User: The target is the chaperone NapD from Azospirillum agricola: MTATPETHISSLVIQHSPDRTEAVRAAASSIAGLDWCASENGKAVVTLVTASAGAVIDHIATLNAVPGVHTTTMVFHHYEPAD

The starting nanobody, numbered sequentially, is: QVQLVESGGGLVQAGGSLRLSCAVSGRTISSLTIGWFRQAPGKEREFVAGIIWSIDFTYVADSAKGRFTISRDNAKNSVYLQMDSLKPEDTALYYCAASAGLDFYRLFKTGKDLYWGQGTQVTVSS

Computed backbone of the complex, before any changes:
């Protein structure tokens, strides 16, 4: 017996040094399920699609470790059955 | 529950300006992530600009950067797209769209389950 598969969709805001934008984008893009939607002046809005809420926590920790990143905040979270 | 009505489209010569308005009812714009999209004949709908006021963030697509500005008026519960230096390739049907809360995925990635306006035509003559 397995739990019903779920898809978790999170919205994150990354605040970072503006001169580090490309390096932060490159590091963020290496995370499976992360899409870089837009960025301006040291603030990036990204989406993160994961199989669990816990994976979001792990990815936030990864993002916070990137040089130039000041904060990573989850501002929205939704889940639905996986298809 | 949420309704969006665009206005301000029209015919303008290249190099001219237009200001589009998106009047929102049923919910305050502070509870929404709002974007402008456009669709030219024979092309897919494309993102133009977005505003996420609760985090003080606006973004304009590269094709319009430096020419278009997105803004808001909380008293009128409206979002605006100021379009300057218009080009014939800007000719399109312009839509505003909203997603509840800060759902970036629906607004930026899928375009699905958004609240959509009916559109306003912008025609730029050469």
């Amino acid at each position: 017996m397995t739990a019903t598969p779920e898809t978790h969709i999170s919205s994150l805001v990354i605040q970072h040094s503006p001169d580090r934008t490309e390096a932060v984008r490159a590091a963020a893009s290496s995370i499976a399920g992360l899409d870089w939607c837009a960025s301006e002046n040291g603030k990036a809005v990204v989406t993160l699609v994961t199989a669990s809420a816990g994976a979001v926590i792990d990815h936030i920790a990864t993002l916070n470790a990137v040089p130039g990143v000041h904060t990573t905040t989850m501002v929205f979270h939704h889940y639905e059955p996986a298809d | 529950q949420v309704q969006l009505v665009e206005s301000g489209g029209g015919l303008v010569q290249a190099g001219g300006s237009l200001r589009l308005s998106c009047a929102v009812s049923g919910r305050t714009i502070s509870s929404l992530t709002i974007g402008w999209f456009r669709q030219a004949p024979g092309k897919e709908r494309e993102f133009v600009a977005g505003i996420i006021w609760s985090i003080d963030f606006t973004y304009v697509a590269d094709s319009a950067k430096g020419r278009f500005t997105i803004s808001r008026d909380n008293a009128k519960n409206s979002v605006y797209l100021q379009m300057d230096s218009l080009k014939p390739e800007d000719t399109a049907l312009y839509y505003c769209a909203a997603s509840a809360g800060l759902d970036f995925y629906r607004l930026f990635k899928t375009g699905k389950d958004l609240y959509w306006g009916q559109g306003t035509q912008v025609t730029v003559s050469s």

Reply: All structures and binding effects discussed here are computed, not measured.

User: What does T58S/T110S do? Binder Thr58 in CDR2 grazes target Glu40, while Thr110 in CDR3 has no steady partner.

Reply: The mutant is predicted to leave binding about unchanged, so the start remains the working design. Both serines behave like the threonines, although binder Phe108 loses target Val45. The missing methyl groups probably contributed little.

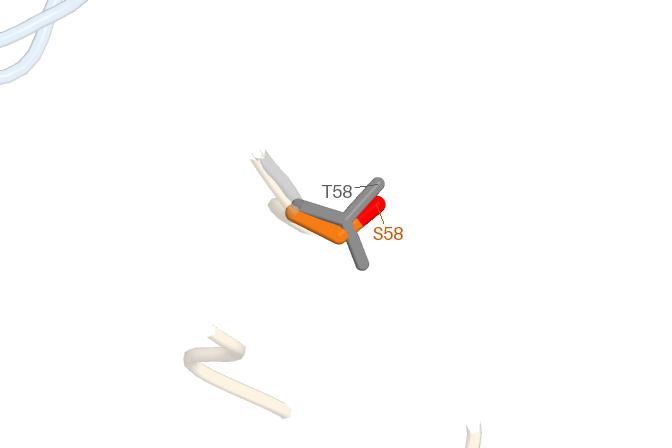
T58S, with no target residue near enough to draw; close-ups show old side chains gray, new ones orange and target residues blue. Dashes in these pictures mark polar contacts in a single prediction; only those that persist from model to model count as bonds in the text.

User: And D56W/L102V/F104W? Binder Asp56 brushes target Lys43. In CDR3, Leu102 and Phe104 both make backbone hydrogen bonds to target Ser11 and touch Val75; Phe104 also rests against Ser11, Val13 and Val45.

Reply: It is less likely to bind, by the model, and yields no reliable pose. Tryptophan may overfill Phe104's site, but any of the three swaps could be responsible.

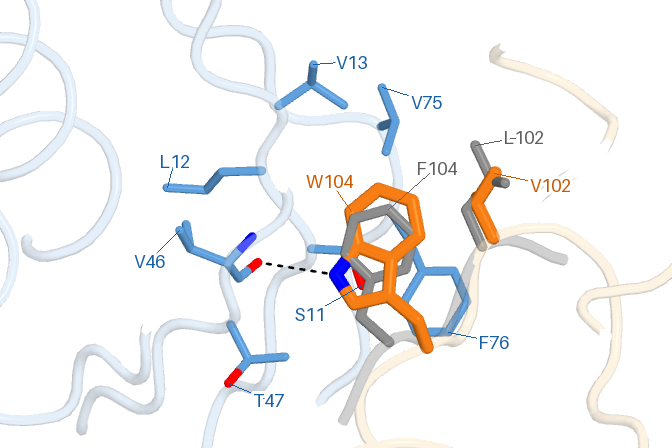
F104W and L102V near target Ser11, Val13 and Val75.

User: What about D103Y/Y105F? Binder Asp103 leans on target Phe76, and Tyr105 covers target Ile9, Thr47 and Val49.

Reply: This pair is inferior by the score. Its placement is uncertain, so contacts cannot explain why. Either the added ring at 103 or the missing hydroxyl at 105 might matter.

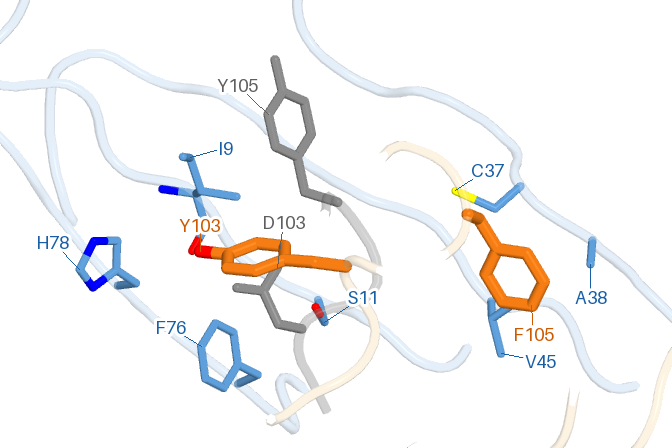
Y105F and D103Y overlaid on the earlier pose, near target Ile9, Phe76 and His78.

User: Y105N/F108M also replaces that tyrosine, along with binder Phe108, which lies against target Cys37, Ala38 and Val45. What happens?

Reply: The swaps are predicted to destabilize the complex, and no dependable pose emerges. Polar asparagine and flexible methionine plausibly cover these largely nonpolar strand residues less well than two rings.

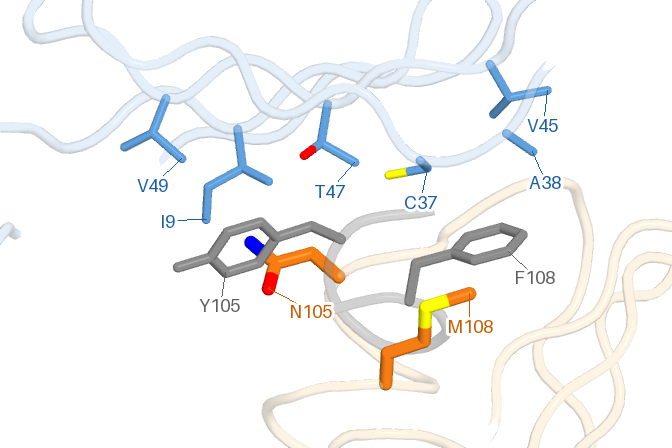
Y105N and F108M near target Ile9, Cys37, Val45 and Thr47.

User: How about A100P/R106T in CDR3? Binder Ala100 has no stable contact, and Arg106 forms a salt bridge with target Glu80.

Reply: By the model, it is about as likely to bind, and the working design stays. Neither new residue holds on to the target. The salt bridge seems dispensable, perhaps because water competes for those charges.

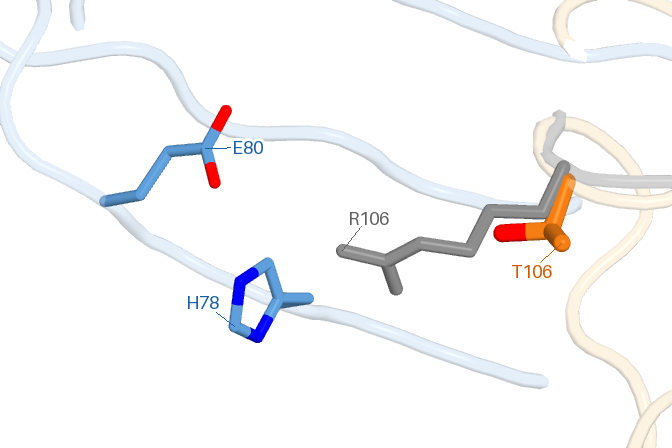
R106T near target His78 and Glu80.

User: What comes of Y59G/T110S? Binder Tyr59 in CDR2 sits against target Ala38, while Thr110 has no partner.

Reply: The mutant is predicted to boost binding and becomes the working design. Gly59 only skims target Glu40, and Ser110 stays free. In the framework, Asp62 gains a salt bridge to target Arg25 as Lys65 loses its bridge to Glu40. Removing the ring may let this edge settle differently, though neither swap is tested alone.

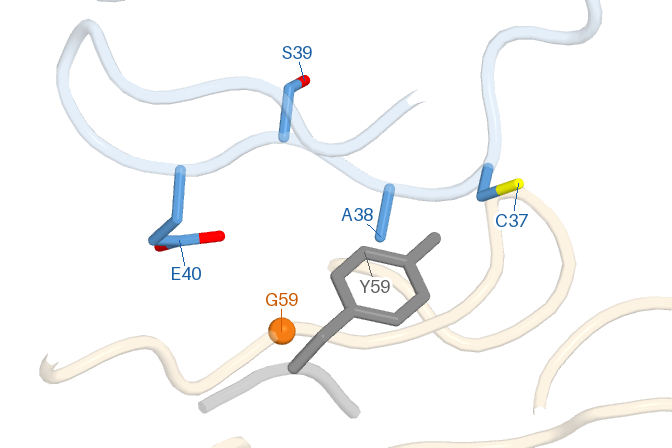
Y59G near target Cys37, Ala38, Ser39 and Glu40.

User: On that background, what does T58S/A100R do? Binder Thr58 still grazes target Glu40, and Ala100 remains unengaged.

Reply: It is superior by the score, so both swaps join the working design. Ser58 keeps the faint contact and Arg100 finds no steady partner, which leaves the gain unexplained.

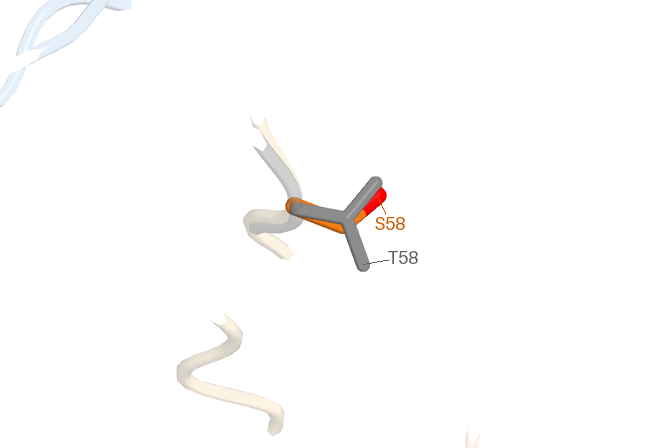
T58S, with no target residue within drawing distance.

User: And S31G/L102P/S110Y? Binder Ser31 in CDR1 and Ser110 make no lasting contacts, while Leu102 engages target Ser11 and Val75.

Reply: Together they are predicted to diminish binding sharply. Pro102 keeps both contacts, and the other two stay unengaged. Binder Tyr105 loses target Val49 and Phe47 loses Ala38, while Phe57 gains Glu40 and Phe108 gains Ala38. Proline might strain CDR3, but the contacts hardly explain so large a drop.

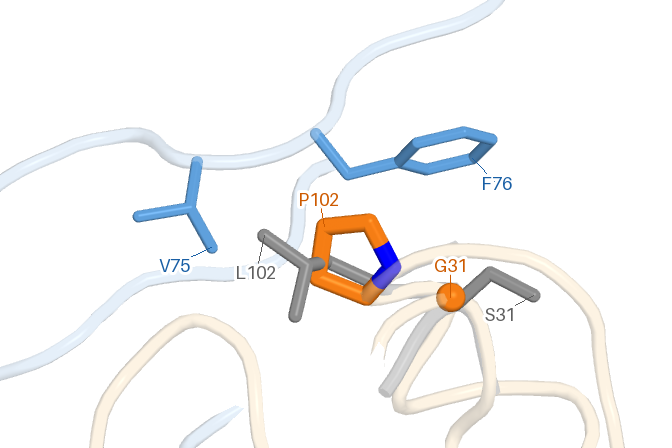
L102P and S31G, with target Val75 and Phe76.

User: What about D56Y/G101P? Binder Asp56 now has a backbone hydrogen bond to target Lys43, and Gly101 in CDR3 has no steady contact.

Reply: This mutant is less likely to bind, by the model. Tyr56 merely brushes Lys43, Pro101 grazes target Phe76, and binder Phe57 reaches Glu40. Losing the hydrogen bond and a negative charge near lysine may cost something here.

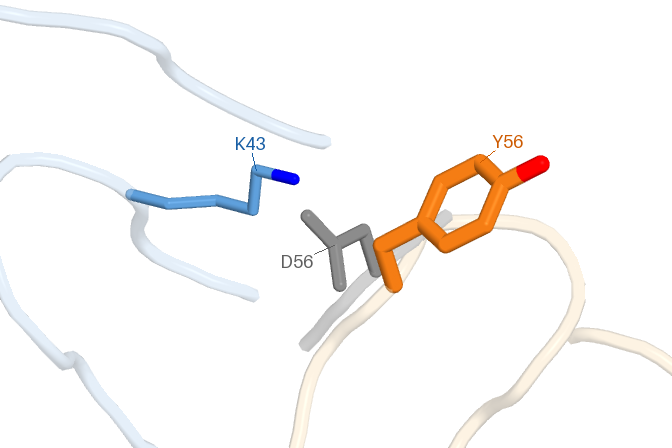
D56Y beside target Lys43.

User: How does F57R/F104Y fare? Binder Phe57 in CDR2 spans target Ala38, Ser39, Lys43 and Val45, and Phe104 nestles among Ser11, Val13, Val45 and Val75.

Reply: It is far inferior by the score, with no trustworthy pose. Arginine would bring positive charge near Lys43, and tyrosine could bury a hydroxyl among valines. Either might be costly.

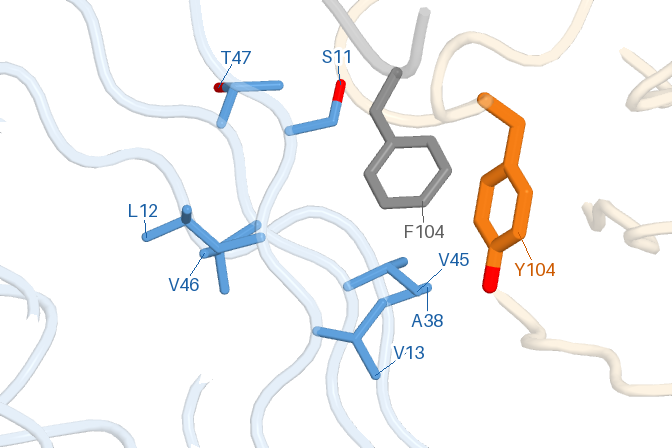
F104Y overlaid on the earlier pose, near target Ser11, Val13 and Val45.

User: What of L102S/F108V/K109E? Binder Leu102 contacts target Ser11 and Val75, Phe108 touches Cys37 and Val45, and Lys109 forms a salt bridge with Asp35.

Reply: These swaps are predicted to destabilize the complex severely, and the binder cannot be placed reliably. Two hydrophobic side chains shrink, and glutamate would probably repel Asp35, but their effects cannot be separated.

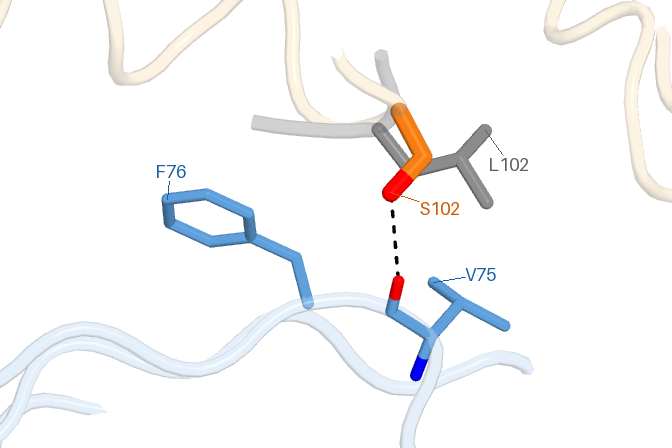
L102S near target Val75 and Phe76.

User: And D56T/F57W? Binder Asp56 bonds through its backbone to target Lys43, and Phe57 covers Ala38, Ser39, Lys43 and Val45.

Reply: The pair is predicted to diminish binding. Thr56 makes only glancing contact with Lys43. Trp57 hydrogen-bonds to that lysine's backbone but gives up Ser39, and binder Phe47 leaves target Ala38. The new bond apparently does not repay the losses.

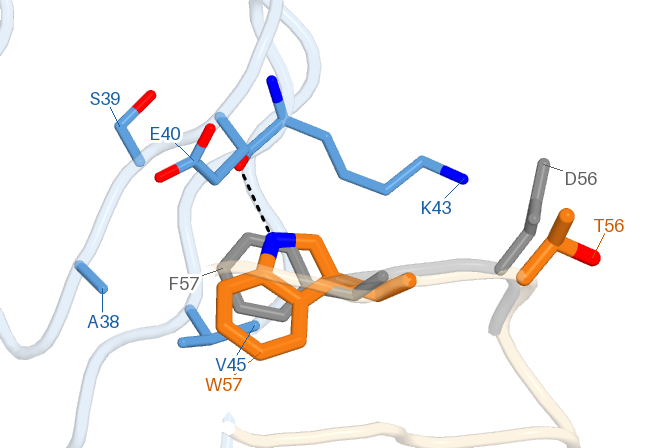
F57W and D56T near target Ala38, Ser39, Lys43 and Val45.

User: What happens with I55A/L102F/Y105V? Binder Ile55 in CDR2 has a backbone hydrogen bond to target Lys43, Leu102 meets Ser11 and Val75, and Tyr105 covers Ile9, Thr47 and Val49.

Reply: By the model, it is much less likely to bind, and its pose is unresolved. Valine may be too short to span Tyr105's patch, although the other swaps could also contribute.

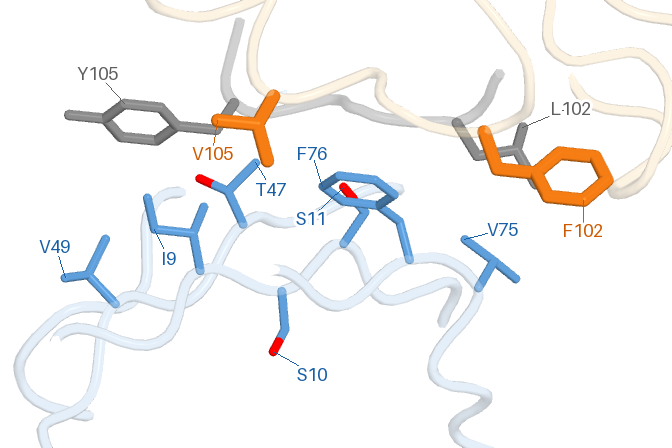
Y105V and L102F near target Ile9, Thr47, Val49 and Val75.

User: How about T33D/D56Y/G101P? Binder Thr33 in CDR1 and Gly101 have no steady partners, while Asp56 has its backbone bond to target Lys43.

Reply: It is predicted to stabilize the complex and becomes the working design. Tyr56 and Pro101 again just graze target Lys43 and Phe76. Binder Arg100 now rests on Phe76 and Phe57 reaches Glu40, while Phe47 loses Ala38. Since D56Y/G101P alone was inferior, T33D makes the difference in this combination. Asp33 has no steady target contact, so its effect may be indirect, perhaps through loop positioning.

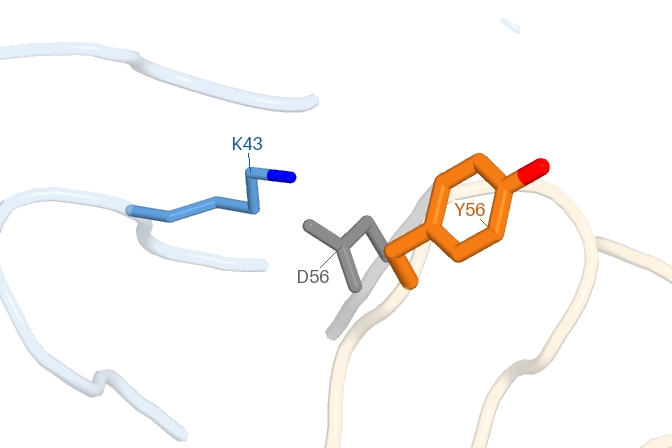
D56Y next to target Lys43.

User: What does F108P/K109A do? Binder Phe108 lies on target Cys37 and Val45, and Lys109 pairs with Asp35.

Reply: The mutant is greatly inferior by the score. Neither replacement keeps a steady contact, and the pose shifts. Binder Arg100 leaves target Phe76 and Leu102 leaves Ser11 and Val75, while Ile55 gains Val13. This suggests that the original pair helps hold CDR3 in place.

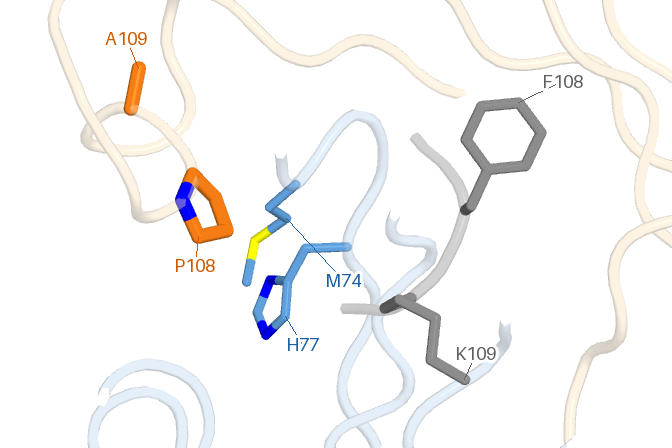
F108P and K109A, with the old binder overlaid on the new pose, near target Met74 and His77.

User: And F57L/R100K? Binder Phe57 touches target Ala38, Ser39, Glu40, Lys43 and Val45, and Arg100 rests on Phe76.

Reply: Binding is predicted to diminish. Leu57 keeps only Lys43 and Val45, Lys100 loses Phe76, and binder Lys65 loses a hydrogen bond to the backbone of target Ser39. Binder Ile55, Ser58 and Phe108 gain contacts with Lys43, Glu40 and Ala38, respectively, apparently without compensating. The flat groups of phenylalanine and arginine may suit these surfaces better.

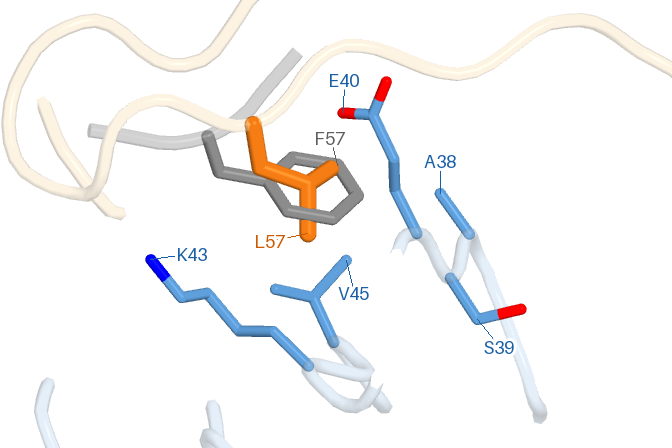
F57L near target Ala38, Ser39, Glu40, Lys43 and Val45.

User: Which design is best overall?

Reply: The working design carrying T33D/D56Y/T58S/Y59G/A100R/G101P/T110S is far more likely to bind than the start, by the model, and its predicted interface is confident.

Its sequence is: QVQLVESGGGLVQAGGSLRLSCAVSGRTISSLDIGWFRQAPGKEREFVAGIIWSIYFSGVADSAKGRFTISRDNAKNSVYLQMDSLKPEDTALYYCAASRPLDFYRLFKSGKDLYWGQGTQVTVSS

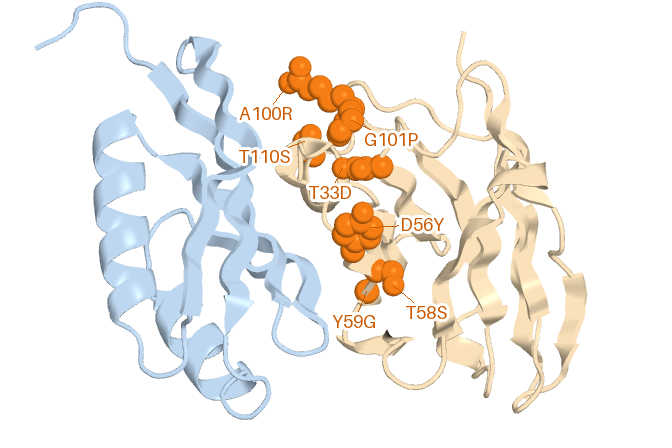
The final complex, with the target pale blue, the binder pale orange and side chains that differ from the start as orange spheres.

User: What does this target want from a binder?

Reply: The predictions favor hydrophobic coverage of its strands: binder Phe104 among target Val13, Val45 and Val75, Tyr105 over Ile9, Thr47 and Val49, Phe108 on Cys37 and Val45, Leu102 on Val75, and Phe57 across Ala38 to Glu40, Lys43 and Val45.

Polar contacts complete the modelled interface. The backbones of binder residues 102 and 104 bond to target Ser11, and that of 55 to Lys43. Binder Lys109 pairs with target Asp35, and Asp62 with Arg25. The favored combinations also have glycine at 59, arginine at 100 against target Phe76, and aspartate at 33 accompanying Tyr56 and Pro101.

The predictions argue against shrinking, enlarging or adding polarity to the central hydrophobic side chains, and against removing or reversing the charge at 109. Those swaps always came in groups, so each position's individual weight remains uncertain.